The target is a cupin type-2 domain-containing protein from Constantimarinum furrinae.

Target sequence: MFEIKNTIKNTECIGLTMVKLTQEKKYEILLIVLEKGQSFPPHSSLRNTLLIMLEGNVKFNINSERYTLGKNQIFEFPAKINHDVLANGNSKFLIIR

Starting minibinder sequence: MSKELLTKLLTFALSLQEDEDVVEISVRGNTIKVRYRDEDDGSYTIYSFSFIDDTVTVTVSKE

The two are predicted to dock like this:
Amino acid sequence: MFEIKNTIKNTECIGLTMVKLTQEKKYEILLIVLEKGQSFPPHSSLRNTLLIMLEGNVKFNINSERYTLGKNQIFEFPAKINHDVLANGNSKFLIIR
Amino acid sequence: MSKELLTKLLTFALSLQEDEDVVEISVRGNTIKVRYRDEDDGSYTIYSFSFIDDTVTVTVSKE
């Protein structure tokens, strides 16, 4: 049965929430939701990653460089490189990897 | 909460996303919630870790 999922719409920006949107083994899509001021600490991904901003504004730090990402922007970054994220405002974005 | 403790909590939460049965992780203040999917019946088991001072409270529930 096909059904509409409202996960992105219904996930409130309180603290940090990570939701797996897919059950596929070949790829992973995560919804990340951050309250203003909430951060991800430095970490890395095992795969090359595509970040798609849906709402808000985040500061993305990688290789001692800082990128400000807002609604409808796309940012790619490589596997195994440490990065961190700080929400300048209530934010939602996708991680595809 | 100290910046160091929050960093440790978020790092722990991030490590859990590698488990294929984990479908949701939330970090709110000093509480981490993890939702696990049970493949057999489609139910979810929720682990809640609350950190207050030097005390950890763990709650387990089903949805």
């Amino acid at each position: 049965m096909f059904e509409i999922k409202n996960t992105i719409k219904n996930t409130e920006c309180i603290g940090l929430t990570m939701v797996k949107l897919t059950q596929e083994k070949k790829y992973e899509i995560l919804l990340i939701v951050l309250e203003k001021g909430q951060s991800f600490p430095p970490h890395s991904s095992l795969r090359n990653t595509l970040l798609i901003m849906l709402e808000g504004n985040v500061k993305f730090n990688i290789n001692s460089e800082r990128y400000t990402l807002g609604k409808n922007q796309i940012f790619e970054f490589p596997a195994k490189i440490n990065h961190d994220v700080l929400a300048n405002g209530n934010s939602k974005f996708l991680i595809i990897r | 909460m100290s910046k160091e403790l929050l960093t440790k909590l978020l790092t722990f939460a991030l490590s859990l996303q590698e488990d294929e049965d984990v479908v949701e992780i939330s970090v709110r203040g000093n509480t981490i919630k993890v939702r696990y999917r049970d493949e057999d019946d489609g139910s979810y088991t929720i682990y809640s870790f609350s950190f207050i001072d030097d005390t950890v409270t763990v709650t387990v529930s089903k949805e």

All structures and binding changes described here are computational predictions, not experimental observations.

The first mutant makes one change to the binder, Glu24→Met, and the predicted outcome for binding is essentially no change. On the binder's first strand, Glu24 lies against target Thr17 and Val19, whereas methionine keeps only the Val19 contact. The acidic group therefore seems dispensable here. The starting design remains the template, the best design so far and the one from which the next mutant is made.

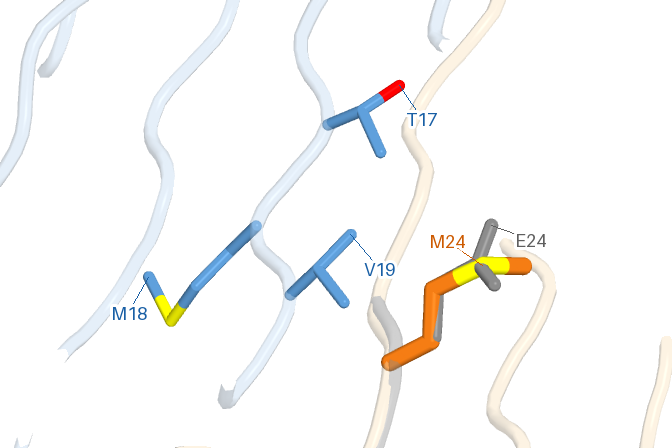
Glu24→Met beside target Thr17, Met18 and Val19, with the old side chain in gray, the new one in orange and target residues in blue. Here and below, any dashes link polar atoms that lie close in one sampled model; the text follows the consensus of the predictions, so the two can differ.

Combining Leu14→Tyr, Ser26→Phe, Val27→Thr and Arg28→His in the binder is predicted to disfavor binding. In the template, Leu14 on the first helix rests against target Phe40, Pro41 and His43. On the strand, binder Ser26 grazes the target, while Val27 and Arg28 engage target Leu16 and Ile14, respectively. The mutant cannot be placed reliably on the target, so its contacts are unknown and no single substitution can be blamed. None is kept.

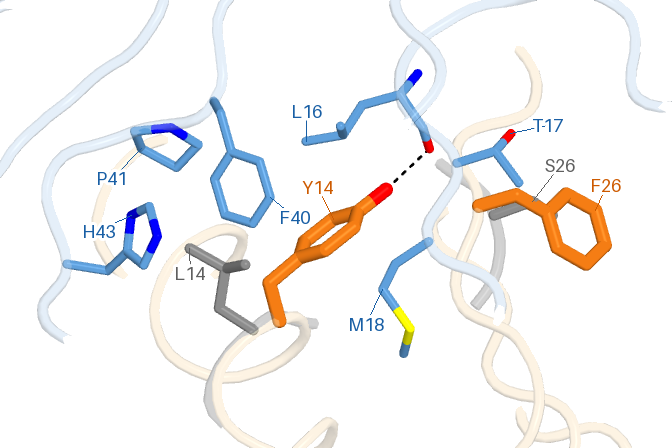
Leu14→Tyr and Ser26→Phe, with target Leu16, Thr17, Met18, Phe40, Pro41 and His43.

The binder bearing Leu14→Ile is predicted to engage the target more tightly than the template does. Both isomers contact target Phe40, Pro41 and His43, so the contacts alone do not explain the gain. Isoleucine branches closer to the backbone and may fit this patch of rings more closely. This mutant becomes the template.

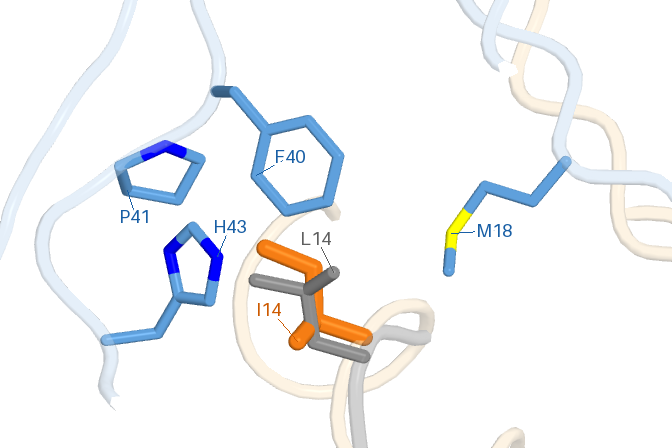
Leu14→Ile among target Met18, Phe40, Pro41 and His43.

With Thr7→Ser, Ser15→Glu, Gln17→Ser and Ser26→Lys, the binder registers a predicted improvement on the template. On the helix, Ser17 preserves glutamine's contact with target Met18 and its hydrogen bond to target Arg97, while a backbone hydrogen bond moves from target Lys20 to Arg97. Binder Lys26 settles against target Thr17, Ser7 brushes target Pro41, and Glu15 finds no lasting partner. Binder Glu18 also comes near the like-charged target Glu28, evidently without cancelling the benefit. The contributions cannot be separated, and all four substitutions are carried forward.

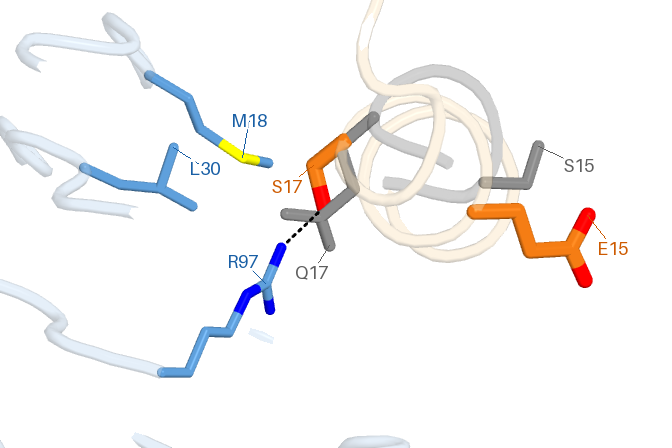
Gln17→Ser and Ser15→Glu, with target Met18, Leu30 and Arg97.

The next change is Val22→Asp, in the loop between the binder's first helix and first strand, and the computed outcome is a decline in binding. Valine's backbone hydrogen bond to target Lys20 gives way to a faint contact with target Gln23. The helix contacts also rearrange: binder Ile14 exchanges target Pro41 and His43 for Met18, and binder Ser17 loses its backbone bond to target Arg97. A hydrophobic residue here may help hold loop and helix in position. Val22 is retained.

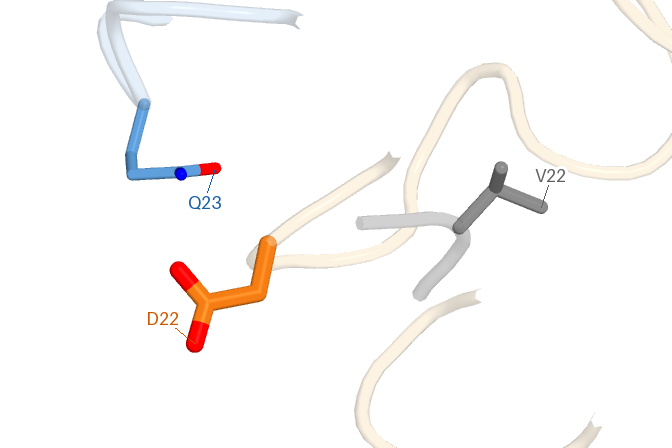
Val22→Asp near target Gln23, with the old binder laid onto the new pose.

Val23→Leu, in the binder's first strand, has a roughly neutral influence on predicted binding. Either residue pairs with target Lys20 through the main chain, an interaction that plausibly tolerates a somewhat larger side chain. Binder Glu24 regains contact with target Val19 to no evident advantage, and the template stands.

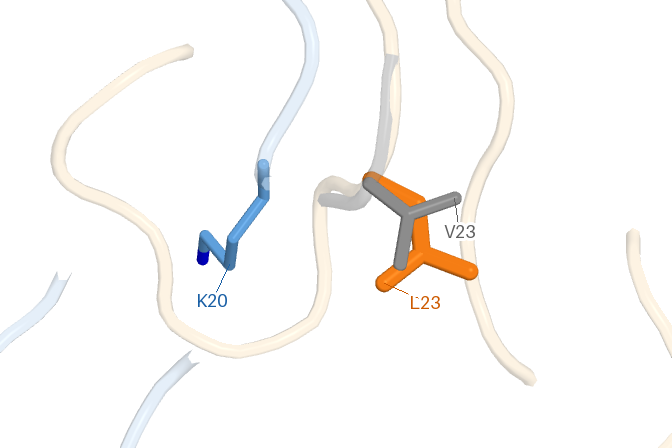
Val23→Leu beside target Lys20.

The mutant carrying Ala13→Ser and Glu18→Asp is expected to bind less tightly than the template. Binder position 13 only skims target Met18 in either form. On the same helix, Glu18 forms salt bridges with target Arg47 and Arg97, but the shorter aspartate reaches only Arg97. Backbone hydrogen bonds also shift, with binder Ser17 turning from target Arg97 to Lys20 and binder Glu20 releasing that lysine. Both substitutions are discarded.

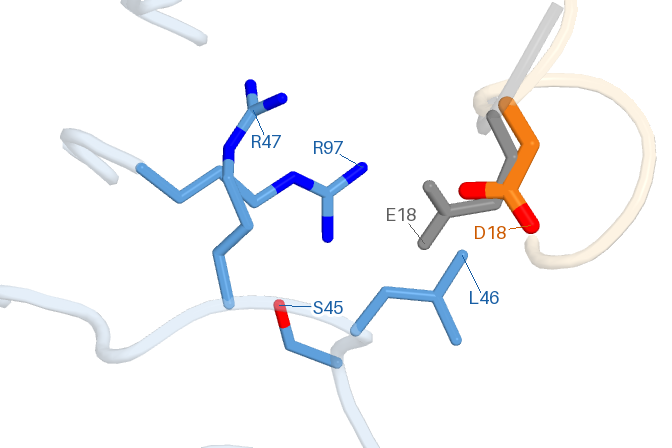
Glu18→Asp, with target Ser45, Leu46, Arg47 and Arg97.

For Glu18→Asp alone, the prediction is a regression from the template, showing that this substitution is harmful without Ala13→Ser. The salt bridge to target Arg47 again disappears, and binder Ser17 loses its hydrogen bonding to target Arg97. Because the charge is conserved, reach is the likely issue, and relief from the nearby target Glu28 does not compensate. Glu18 stays.

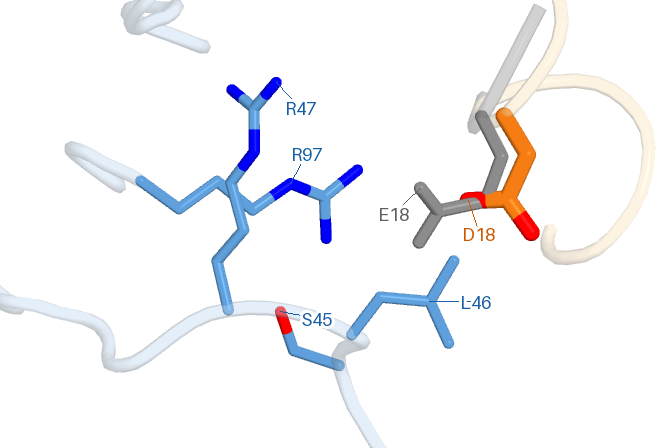
Glu18→Asp on its own, near target Ser45, Leu46, Arg47 and Arg97.

Two changes are made together, Glu18→Lys and Glu20→Asp, and modelled binding declines. Binder Lys18 makes no stable contact, as might be expected of a positive charge facing target Arg47 and Arg97. In the loop, Asp20 lacks the backbone hydrogen bond that Glu20 makes to target Lys20, and binder Ser17 again lets go of target Arg97. Either substitution could contribute, and neither is adopted.

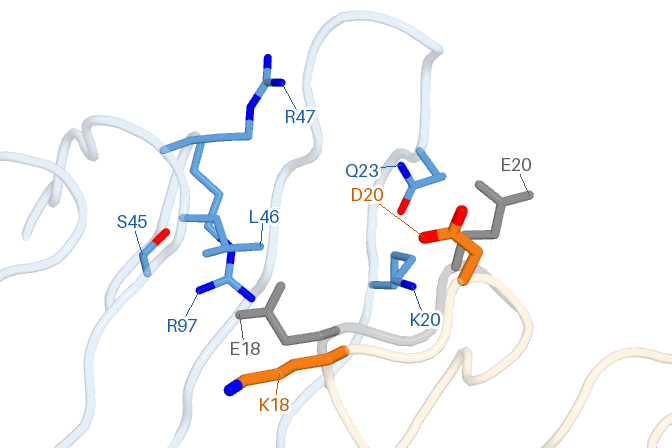
Glu18→Lys and Glu20→Asp, with target residues including Lys20, Gln23, Arg47 and Arg97.

Ile14→Met in the binder's helix is computed to disfavor binding. Methionine still meets target Phe40 and His43 but misses Pro41, and binder Ser17 loses a hydrogen bond to target Arg97. A flexible, unbranched chain may seat the helix less well than compact isoleucine, suggesting that hydrophobicity alone is insufficient. The template keeps Ile14.

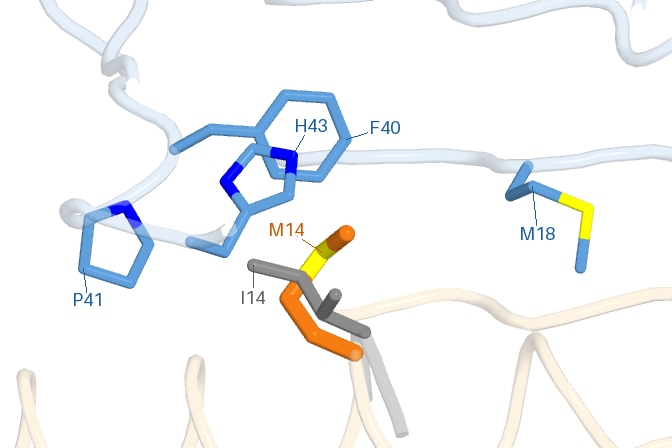
Ile14→Met among target Met18, Phe40, Pro41 and His43.

A binder bearing Ser7→Ile, Ile14→Asn, Lys26→Trp and Arg28→Met is predicted to hold the target far less tightly than the template does. No dependable bound arrangement emerges, so any explanation rests on the old contacts. Asparagine puts a polar amide where isoleucine meets target Phe40, Pro41 and His43. Methionine lacks the hydrogen-bonding side chain of binder Arg28, which bonds to target Thr17 and the backbone of target Ile14 and Leu16. Both are plausible liabilities, though neither is isolated, and the template is unchanged.

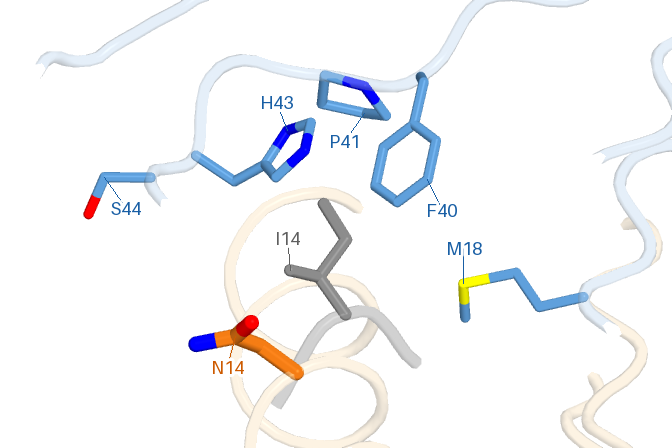
Ile14→Asn, with target Met18, Phe40, Pro41, His43 and Ser44.

Asp21→Asn, in the binder's loop, yields a computed improvement on the template. Both residues make only glancing contact with target Lys20, so the contacts offer no explanation. Removing a charge from a run of acidic binder residues might ease local repulsion, but this is conjecture. Asn21 joins the template.

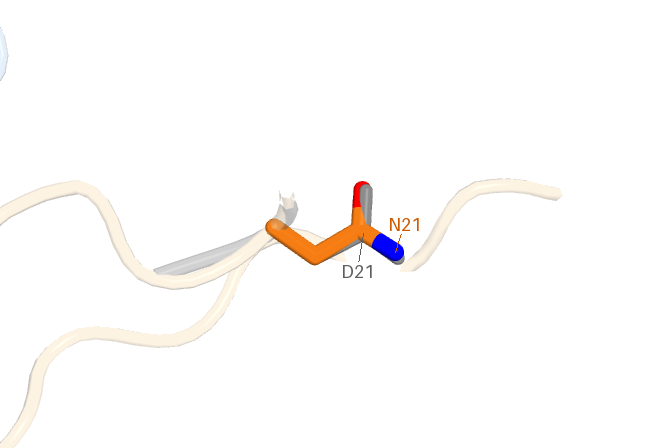
Asp21→Asn, with no target residue close enough to be drawn.

The binder next receives Ile14→Leu, Glu20→Ser, Lys26→Ser and Ile52→Thr, and the outcome is a steep decline in predicted binding. Ser20 gives up the backbone hydrogen bond to target Lys20 and the contact with target Gln23, while binder Ser17 loses its bond to target Arg97. Binder positions 14 and 26 keep their partners, although leucine has already fared worse than isoleucine at 14. Position 52, on the binder's third strand, has no persistent target contact, so any effect there is probably indirect. The set is rejected.

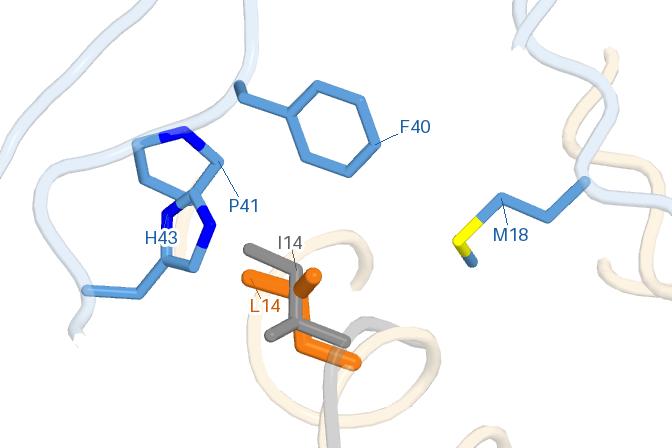
Ile14→Leu among target Met18, Phe40, Pro41 and His43.

Together, Ser17→Trp and Arg28→Ala strongly disfavor modelled binding. Tryptophan spreads across target Met18, Val19, Lys20 and Leu30 but forfeits serine's hydrogen bond to target Arg97, and binder Ile14 parts from target Pro41. Alanine abandons all of arginine's interactions with target Ile14, Leu16 and Thr17. The added hydrophobic contact either fails to repay these losses or itself crowds the helix. Ser17 and Arg28 remain in the template.

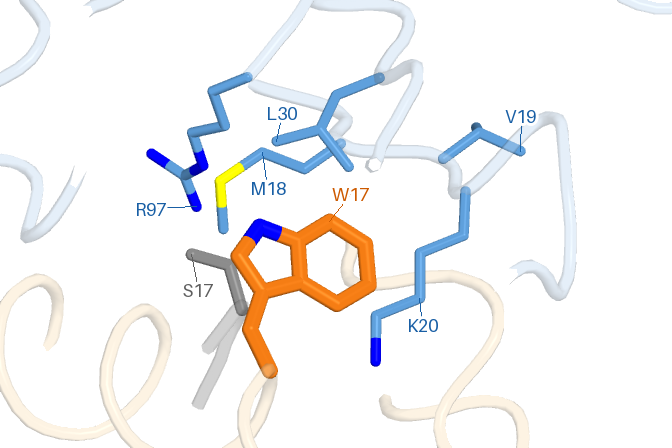
Ser17→Trp, with target Met18, Val19, Lys20, Leu30 and Arg97.

The mutant with Ile14→Phe, Glu20→His, Ile25→Tyr and Lys26→Leu is expected to engage the target much more weakly than the template. Binder Phe14 meets target His43 and Ser44, leaving Phe40 and Pro41, perhaps because its ring is too large for isoleucine's place. Binder His20 loses the backbone bond to target Lys20, and binder Ser17 and Arg28 also shed hydrogen bonding. Tyr25 preserves the pairing with target Met18, and Leu26 remains peripheral. The damage cannot be apportioned, and nothing is carried forward.

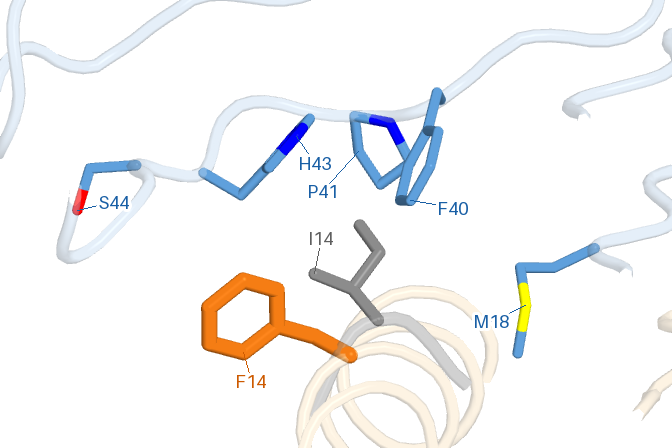
Ile14→Phe, with target Met18, Phe40, Pro41, His43 and Ser44.

For Val22→Ile with Val27→Ala, the predicted result is a large regression from the template. Binder Ile22 keeps the backbone hydrogen bond to target Lys20. Ala27 still pairs with the main chain of target Leu16 but no longer nestles against that residue, making lost hydrophobic contact a possible cause. Elsewhere, binder Glu20 releases target Lys20, and new hydrogen bonds from binder Glu18 to target Ser45 and Leu46 do not rescue the mutant. The template stands.

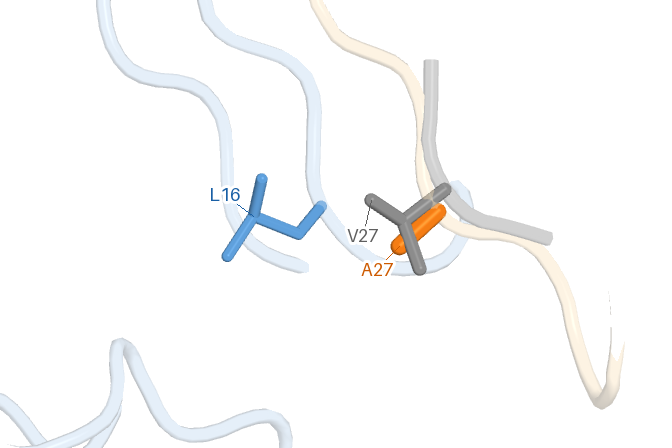
Val27→Ala beside target Leu16.

The binder is then altered by Glu18→Tyr and Val22→Ile, and predicted binding improves. In the current template, Glu18 only grazes target Leu46 and Arg97. Tyrosine lies against target Leu46, Arg47 and Arg97, and hydrogen-bonds to Ser45, Arg97 and the Leu46 backbone. Its long ring and polar tip appear to suit this site without needing a negative charge. Binder Ile22 keeps valine's backbone bond to target Lys20, although binder Glu20 loses its own. The contacts point toward tyrosine, but neither substitution is tested alone, and both enter the template.

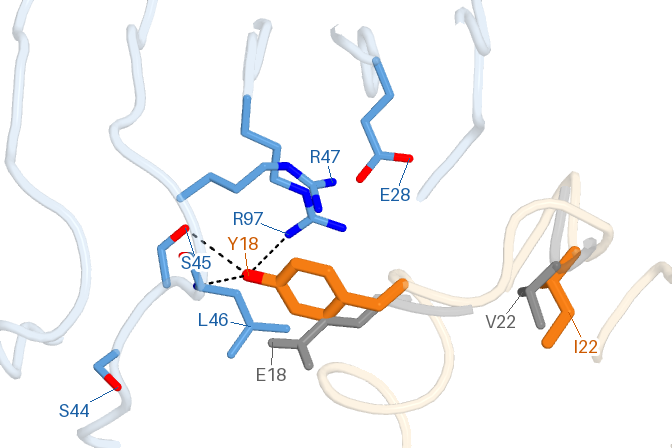
Glu18→Tyr and Val22→Ile, with target Glu28, Ser44, Ser45, Leu46, Arg47 and Arg97.

Introducing Ser17→Asn, Asp19→Tyr, Lys26→Leu and Val27→Met into the binder heavily disfavors computed binding. The binder shifts on the target, and Asn17 retains none of serine's contacts with target Met18 and Arg97. Binder Tyr19 now engages that arginine, while its neighbor Tyr18 withdraws from target Ser45 and Leu46. Leu26 and Met27 maintain the binder's strand contacts. A displaced helix end may account for the loss, but the responsible substitution is unclear, and all are dropped.

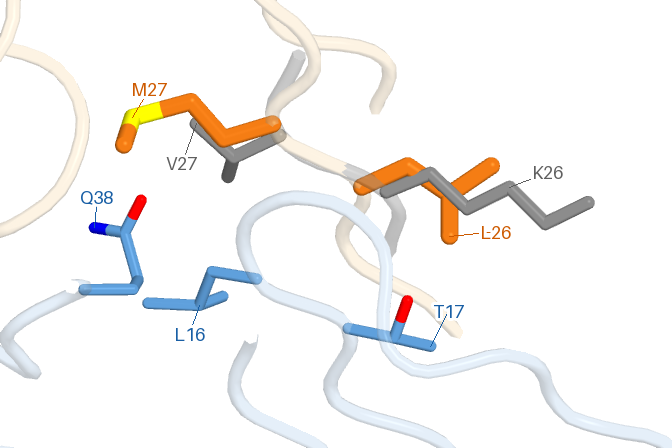
Val27→Met and Lys26→Leu, with target Leu16, Thr17 and Gln38.

The binder bearing only Val27→Ala is predicted to bind far less tightly than the template. The main-chain hydrogen bond to target Leu16 survives, but the side-chain contact is lost, and new contacts from binder Ser17 and Glu24 to target Lys20 and Val19 do not make up for it. With the substitution now isolated, the inference is that strand pairing here needs hydrophobic support that a methyl group cannot supply. Val27 is retained.

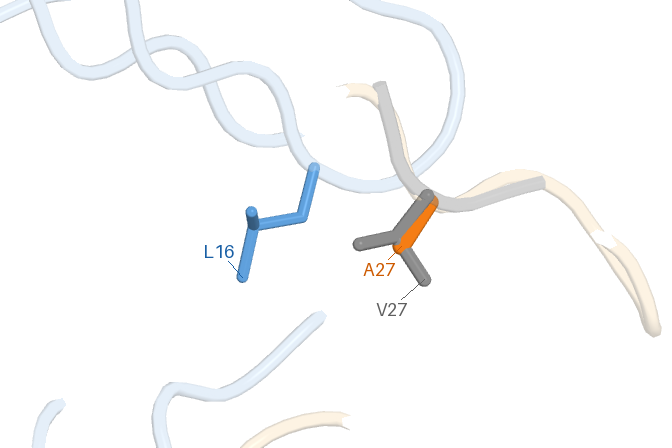
Val27→Ala on its own, next to target Leu16.

The best design overall carries Thr7→Ser, Leu14→Ile, Ser15→Glu, Gln17→Ser, Glu18→Tyr, Asp21→Asn, Val22→Ile and Ser26→Lys. It is predicted to bind far better than the starting design, and its interface is modelled with confidence.

Final sequence: MSKELLSKLLTFAIELSYDENIVEIKVRGNTIKVRYRDEDDGSYTIYSFSFIDDTVTVTVSKE

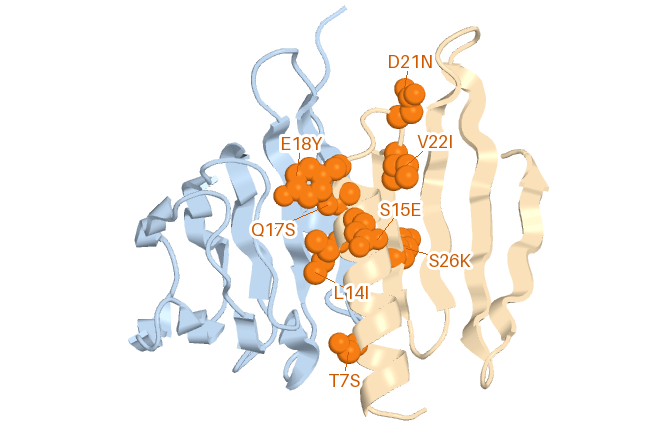
The whole final complex, with the target in pale blue, the binder in pale orange and side chains that differ from the start as orange spheres.

Against this target, the predictions favor a binder that combines a paired strand with a closely fitted helix. Binder Val23, Ile25 and Val27 form main-chain hydrogen bonds with target Lys20, Met18 and Leu16, respectively, and position 27 needs enough hydrophobic bulk to meet that leucine. Binder Arg28 adds hydrogen bonds around target Ile14, Leu16 and Thr17; every mutant lacking it fares worse, although each carries other substitutions too. Binder positions 23 and 24 are more permissive, accepting leucine and methionine, respectively.

On the helix, the predictions favor isoleucine at position 14, facing target Phe40 and His43, with binder Leu10 covering target Pro41. The best combination also places a small, hydrogen-bonding serine at 17 beside target Met18 and Arg97, and a long, polar-tipped tyrosine at 18 among target Ser45, Leu46, Arg47 and Arg97. In the binder's loop, neutral asparagine is preferred to aspartate at 21, and a branched hydrophobic residue suits 22.

The clearest choices to avoid in the binder are alanine at 27, aspartate at 18 or 22, and methionine or leucine in place of Ile14. Combined substitutions also argue, less decisively, against aromatic or polar residues at 14, tryptophan or asparagine at 17, a positive charge at 18, and replacement of Glu20.